Side-chain swaps in a minibinder against MoaD

The target was MoaD from Thermosipho, the small sulfur-carrying subunit of molybdopterin synthase.

Target sequence: MKVNFIGGIRYLIGIKELEVNFGNLDDIFKEISKKIGKTLNFIIDKENNKTFVVLKENGKELRFSVVIHNNGENILKKEQLEDGDLSIIMPVGGG

Starting binder, 73 residues: DIYALFLNFVRGLEDFMGVKLSEEDMNIVRRRARRISEAARNPHGVSRREIERREEKLFEFIRKRLEAAKAAQ

Structure prediction before any mutation:
């Protein structure tokens, strides 16, 4: 499964993309964290239709809004992930 | 306000790194972020790839200025 980082998140984690084993979102983020050497977690707020990512480094946390797409579809509209692409999008001015 | 959310993120990034942008640099960030937001809302203007390129340039500027400010402490 190919993970694409779009927008400012590229500069926070230092990569544009990486390959991970297909799995659930928790396993994917664990594998991402291992490969970048920093803890990257996610938070899904279904009530408010929002997704956040939390980056932890040097005892500090940074939380920011993202949109996550799986094969072009917003994961908040899907019951489960499908193998293929995962895009983690951090927009500027787009919230 | 989507623009306001981005500015709050920049303030959060300052706290995360333990350093603040100068007022001059923050004003540059405000102007560039506003222009990117305006361009992104215009369906007949700039391509999505160009918007992404401008976003990347803005984040690179922010990172470099924060690192420079951190090194000067």
């Amino acid at each position: 499964m190919k993970v694409n980082f779009i927008g400012g998140i590229r500069y926070l984690i230092g990569i544009k993309e990486l390959e991970v084993n297909f799995g659930n979102l928790d396993d994917i983020f664990k594998e991402i964290s291992k490969k970048i050497g920093k803890t990257l977690n996610f938070i899904i707020d279904k009530e408010n239709n929002k997704t956040f990512v939390v980056l932890k480094e040097n005892g500090k946390e940074l939380r920011f809004s993202v949109v996550i797409h799986n094969n072009g579809e917003n994961i908040l509209k899907k019951e489960q992930l499908e193998d293929g692409d995962l895009s983690i999008i951090m927009p500027v001015g787009g919230g | 306000d989507i623009y306001a959310l981005f500015l709050n993120f920049v303030r959060g990034l300052e706290d995360f790194m333990g350093v603040k942008l100068s007022e001059e640099d923050m004003n540059i960030v405000r102007r560039r972020a506003r222009r990117i937001s305006e361009a992104a809302r215009n369906p007949h203007g700039v391509s999505r790839r160009e918007i992404e390129r401008r976003e990347e340039k803005l984040f690179e500027f922010i990172r470099k200025r924060l690192e420079a400010a951190k090194a000067a402490q």

The site on the target comprised a helix bearing Tyr11 and Leu12, strand residues between Leu55 and Leu62, and the stretch from Met90 through Val92 into the glycine tail. The binder faced it with helices 1 and 3.

Nothing here was measured: all structures and binding effects were computational predictions. Each variant was compared with the template, meaning the best design up to that point. Residues below belong to the binder unless marked as the target's.

1. Predicted affinity for the L5R variant stayed about the same. Leu5, on helix 1, had no stable contact, whereas arginine lay against target Val92 and hydrogen-bonded to the backbone of target Gly94. The cost of partly burying a charge may have offset these gains. The starting design remained the template.

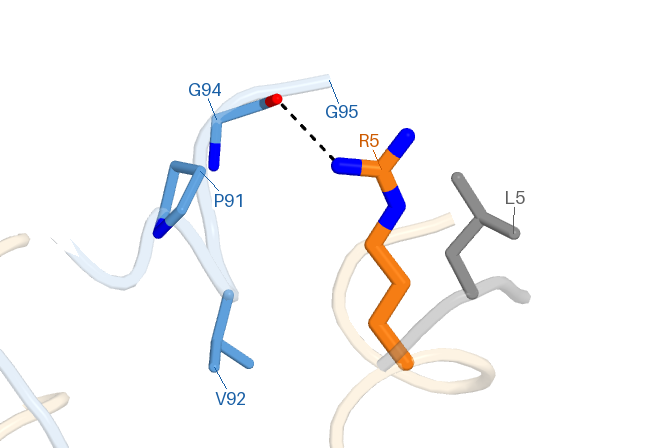
L5R, with the old side chain in gray, the new one in orange, and target Pro91, Val92, Gly94 and Gly95 in blue. Each close-up shows one of several predicted models, with close polar atoms joined by dashes; the description keeps to bonds found in a majority of the models.

2. Grafting L5F onto the template improved its predicted grip on the target. Phenylalanine reached target Met90 and Val92, suggesting that its ring covered a nonpolar patch that leucine had missed. Meanwhile, Ile2 shifted from the target's tail to its Val92, Leu13 met target Leu12, and Arg63 hydrogen-bonded to the backbone of target Tyr11. The swap was kept.

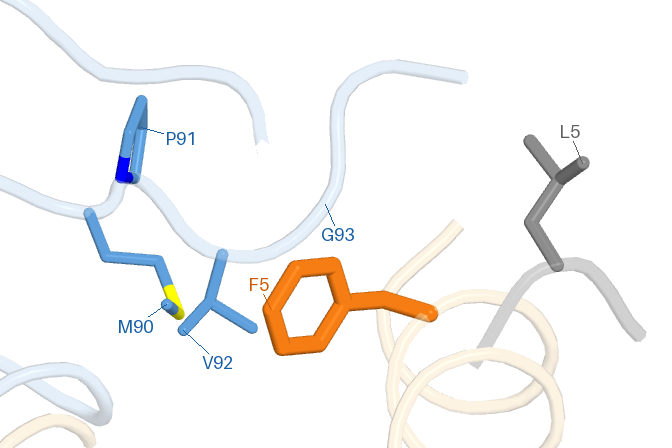
L5F beside target Met90 and Val92, with the old binder laid onto the new pose.

3. I2W made the binder bind worse in the prediction. Ile2, at the start of helix 1, had rested on target Val92, but the variant could not be placed reliably. The bulky indole may not have fitted there, and isoleucine stayed.

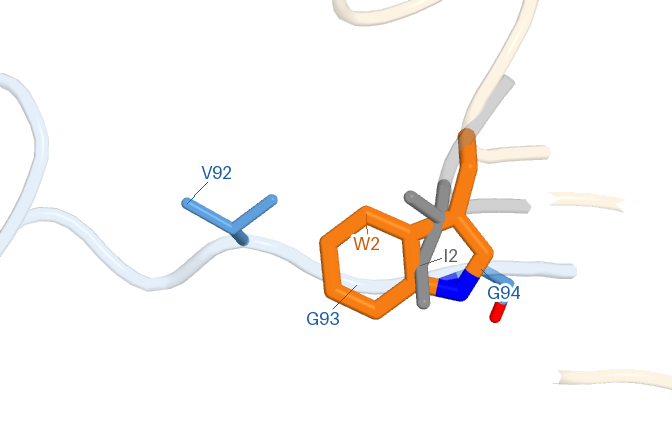
I2W with target Val92, Gly93 and Gly94.

4. Predicted affinity for the L13Y+R63E variant went down. On helix 1, Tyr13 touched target Leu12 as leucine had. On helix 3, Glu63 still lay against target Tyr11 and removed a positive charge near target Lys38, but lost the backbone hydrogen bond. Either that loss or tyrosine's bulk could have been responsible, and neither swap was kept.

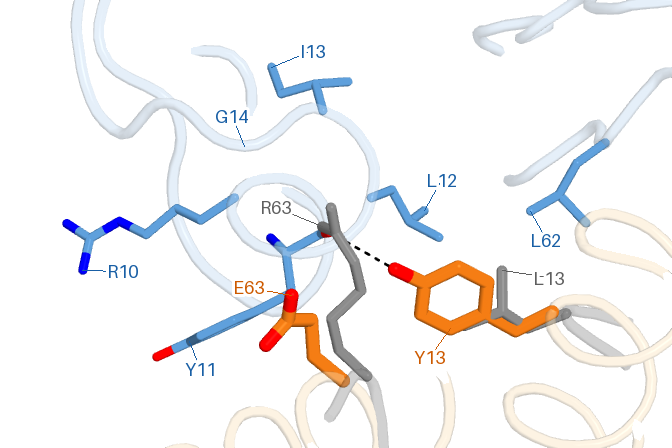
L13Y+R63E with target Tyr11, Leu12 and Leu62.

5. Grafting D1A+L13V+E56N onto the template tightened its modelled grip. Residue 1 only grazed the target's tail before and after, and the smaller Val13 preserved the contact with target Leu12. On helix 3, Glu56 had formed a salt bridge with target Arg10, whereas Asn56 settled against target Tyr11. The salt bridge thus seemed dispensable, though no single swap could be credited. All three entered the template.

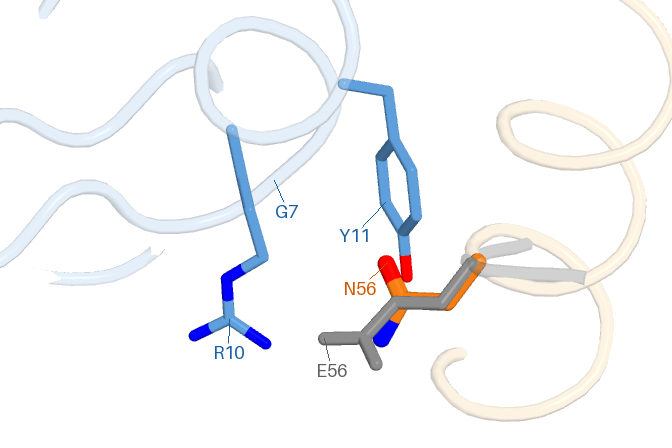
E56N with target Gly7, Arg10 and Tyr11.

6. With R63M, the binder was predicted to bind far better. In this template Arg63 leaned on target Tyr11 alone, while methionine contacted both target Tyr11 and Leu12. A flexible, uncharged side chain probably suited this hydrophobic face of the target helix better than a charged one. Met63 was carried forward.

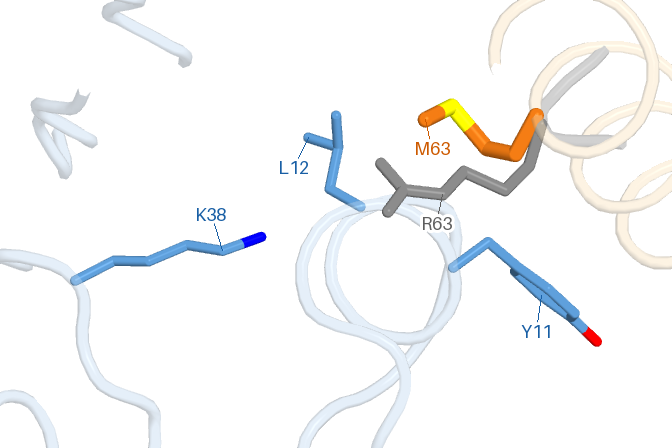
R63M with target Tyr11, Leu12 and Lys38.

7. Predicted affinity for the F9V+F16L+N56E variant fell sharply. Phe9, on helix 1, had bridged target Leu12 and Met90, but valine merely brushed target Phe64. Leu16 retained most of phenylalanine's contacts with the target strands, while Glu56 all but lost touch with target Tyr11. Phe5 also slipped off target Met90, and Val13 off target Leu12. Lost packing plausibly outweighed the gains, which included a salt bridge from Asp15 to target Lys60. The template was unchanged.

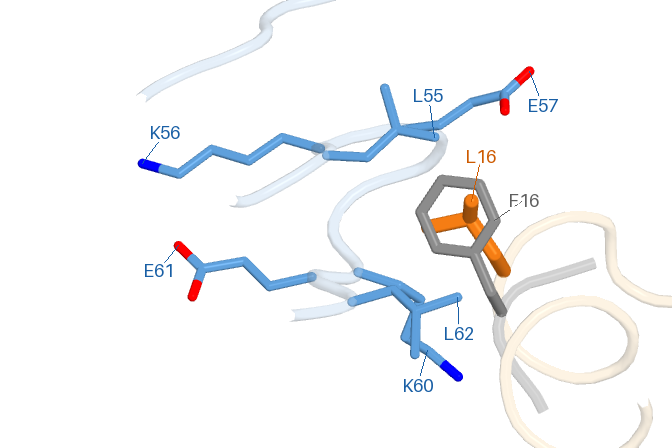
F16L with target Leu55, Glu57, Lys60 and Leu62.

8. Grafting F16E onto the template greatly loosened its predicted grip. Phe16, on helix 1, had lain across target Leu55, Lys56, Glu57, Lys60, Glu61 and Leu62, and no dependable pose emerged with glutamate. Leucines and the aliphatic stems of charged residues offer a ring a nonpolar bed, which probably suited a carboxylate poorly. Phe16 stayed.

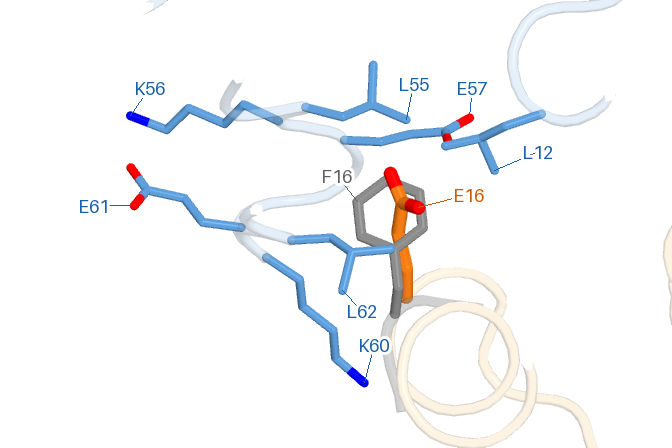
F16E with target Leu12, Leu55, Glu57, Lys60 and Leu62.

9. F9Y+F59D made the binder bind far worse in the model. Phe59, on helix 3, had covered target Gly7, Gly8, Tyr11 and Val92, but the variant's placement was uncertain. Glycines let a ring approach the backbone closely, and aspartate would bring a charge into that snug space. The hydroxyl of Tyr9 might also have been unwelcome near target Leu12 and Met90. Both swaps were dropped.

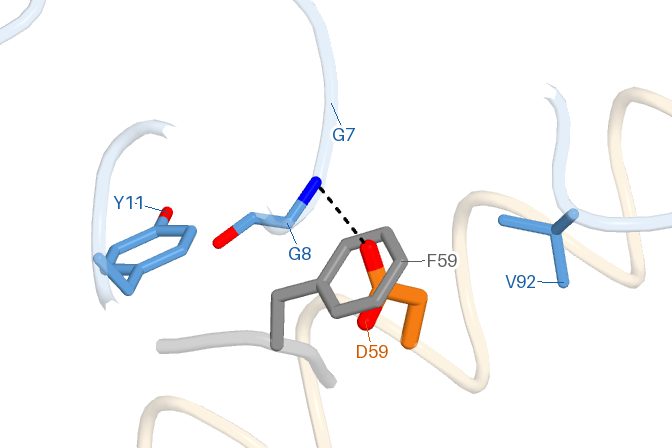
F59D with target Gly7, Gly8, Tyr11 and Val92.

10. Computed affinity for the F16K+N56F+F59M variant dropped steeply. It removed the rings that had covered the target's strands and helix, and put a new one where Asn56 had met target Tyr11. Losing the original rings was a likely cause, but there was no trustworthy pose and the swaps could not be judged separately. None was kept.

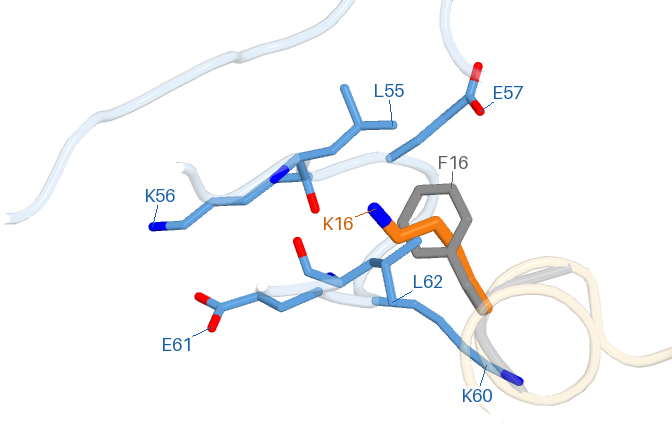
F16K with target Leu55, Glu57, Lys60 and Leu62, the variant laid onto the earlier design's pose.

11. Grafting E60M onto the template left its predicted grip essentially unchanged. Glutamate and methionine both rested against target Tyr11 from helix 3. Unlike at position 63, methionine reached no new partner, which may explain why it offered no benefit. Glu60 remained.

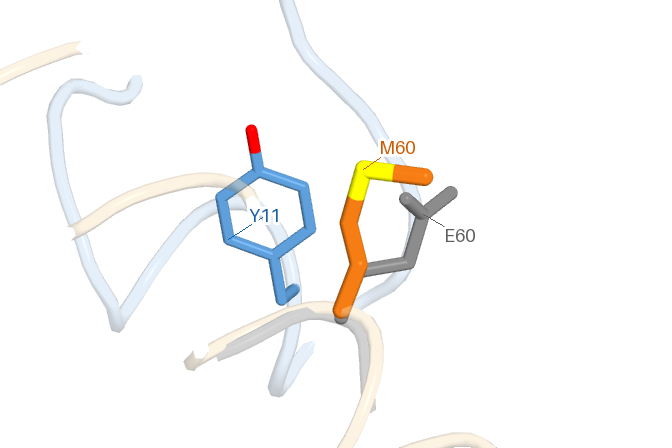
E60M with target Tyr11.

12. With F5I, the binder was expected to bind worse. Isoleucine held on to target Val92 but lost target Met90, presumably because the shorter, branched side chain could not span both. New contacts from Phe9 to target Gly8 and from Phe59 to target Met90 apparently did not compensate, and Phe5 stayed.

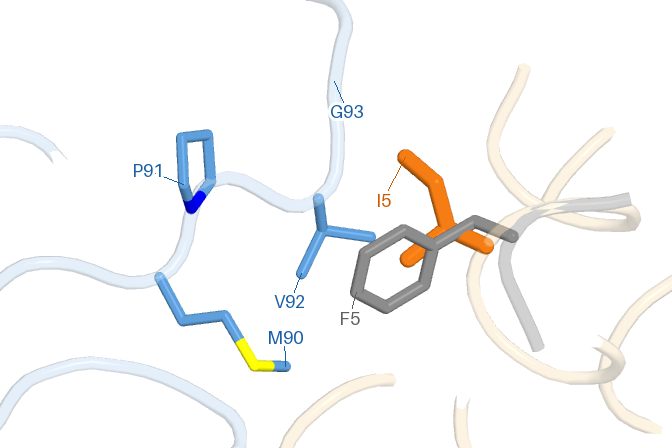
F5I with target Met90, Pro91 and Val92.

13. Predicted affinity for the F6K+F9G variant went far down. Phe6, on helix 1, had contacted target Val92, and Phe9 target Leu12 and Met90; the variant had no reliable bound arrangement. Lysine brought a charge to a nonpolar contact, while glycine removed a side chain and may have weakened the helix. Either could have done the damage, and both were discarded.

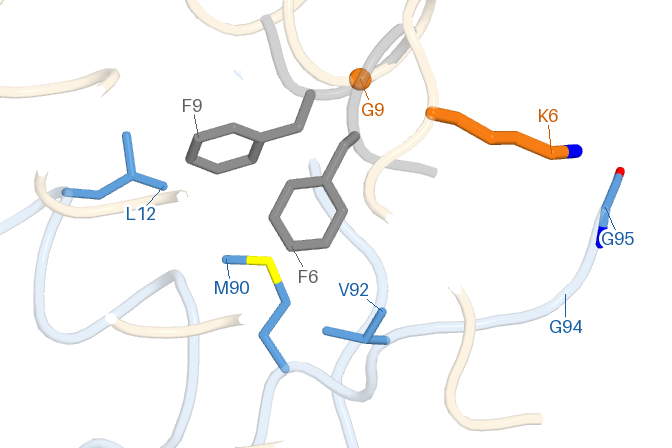
F6K+F9G with target Leu12, Met90 and Val92, the variant laid onto the earlier design's pose.

14. Grafting F5W+F9R onto the template severely weakened its modelled grip. Both phenylalanines had touched target Met90, and their replacements could not be positioned with confidence. Arginine in a hydrophobic spot was one possible cause and an oversized tryptophan another. The template kept both phenylalanines.

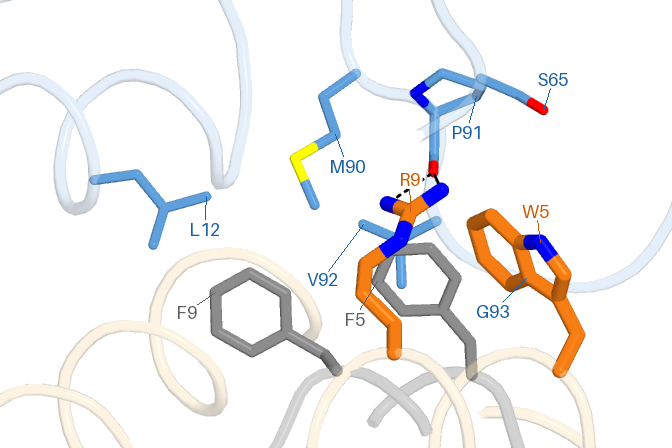
F5W+F9R with target Leu12, Ser65, Met90 and Val92.

15. G18D made no appreciable difference to predicted binding. Gly18, in a loop, had only skimmed target Lys60, and aspartate formed no lasting contact. Placing an opposite charge nearby was not enough to create a salt bridge, and the swap was left out.

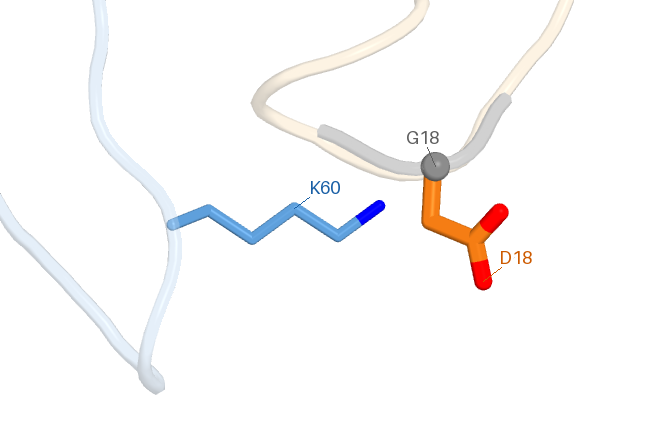
G18D with target Lys60.

16. Predicted affinity for the A1L variant held roughly level. Ala1 had sat against target Gly94, whereas leucine only brushed the tail; elsewhere, Phe59 picked up target Met90. The glycine tail probably gave a larger hydrophobic side chain little to hold. The template kept alanine.

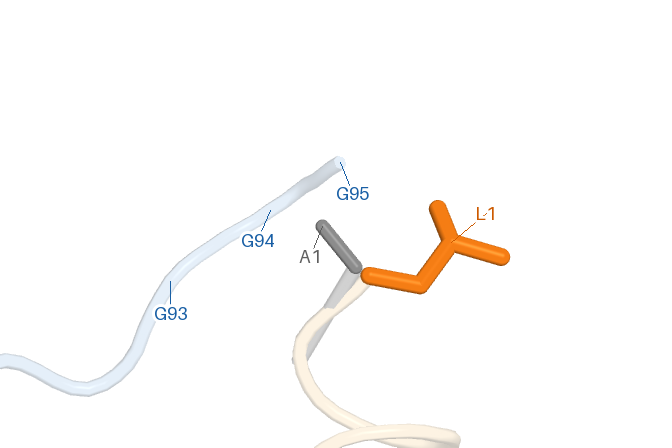
A1L with target Gly93, Gly94 and Gly95.

17. Grafting F5Q onto the template loosened its computed grip. Glutamine still met target Val92 and added a hydrogen bond to the backbone of target Gly93, but it lost target Met90. A polar bond to the tail seemed a poor trade for aromatic packing, and the swap was not kept.

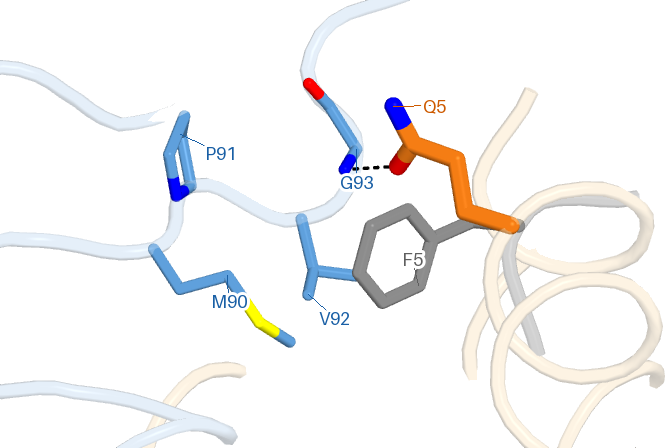
F5Q with target Met90, Val92 and Gly93.

18. A1Q+E67R made the binder bind better in the prediction. Gln1 gave up alanine's contact with target Gly94 and only grazed target Gly93. On helix 3, Glu67 had lacked a stable partner, whereas Arg67 hydrogen-bonded to the backbone of target Tyr11 and Leu12. Carbonyls near the end of a helix suit arginine's donors, a plausible source of the gain, although neither swap was tested alone. Both were kept.

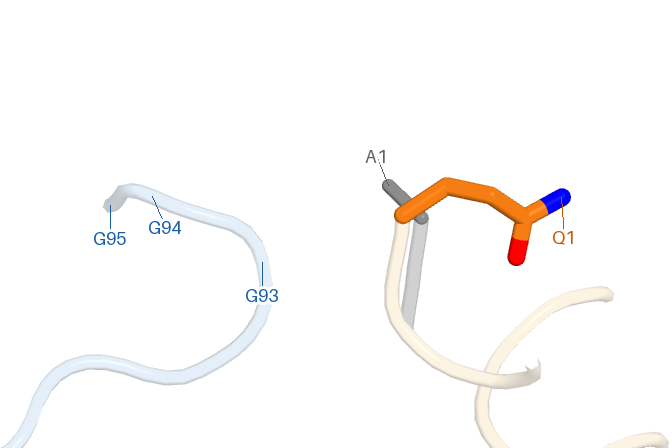
A1Q with target Gly93, Gly94 and Gly95.

That variant was the best overall and was predicted to bind far better than the start, from which it differed by D1Q+L5F+L13V+E56N+R63M+E67R.

Final sequence: QIYAFFLNFVRGVEDFMGVKLSEEDMNIVRRRARRISEAARNPHGVSRREIERRENKLFEFIMKRLRAAKAAQ

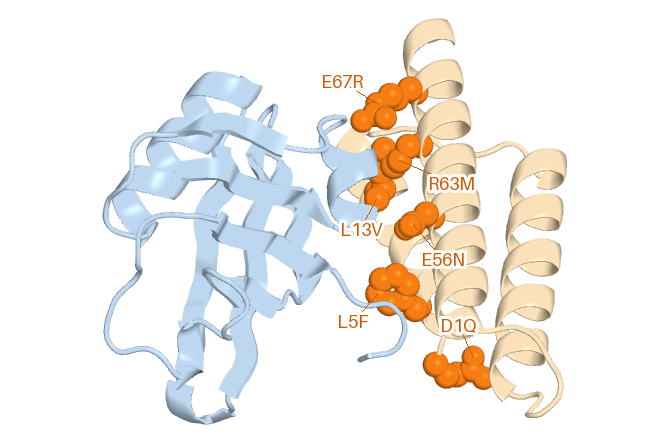
The final complex, with the target in pale blue, the binder in pale orange, and side chains that differ from the start as orange spheres.

The predictions favored a largely hydrophobic binder face built on phenylalanines. On helix 1, Ile2, Phe5, Phe6 and Phe9 covered the target's Met90 and Val92 patch, and Phe16 lay across its strands. On helix 3, Phe59 fitted against target Gly7, Gly8 and Tyr11, and Met63 spanned target Tyr11 and Leu12. Single swaps supported Ile2, Phe5, Phe16 and Met63. The evidence for the other rings came from combined swaps, as did that for a small nonpolar residue at 13, a neutral amide at 56 and an arginine at 67 bonding to the target backbone.

The swaps tried alone at positions 1, 18 and 60 mattered little. The predictions argued against tryptophan at 2, side chains at 5 that missed target Met90, and charge at 16 or 63. They also disfavored every combination that put a small or charged residue in place of the ring at 6, 9 or 59.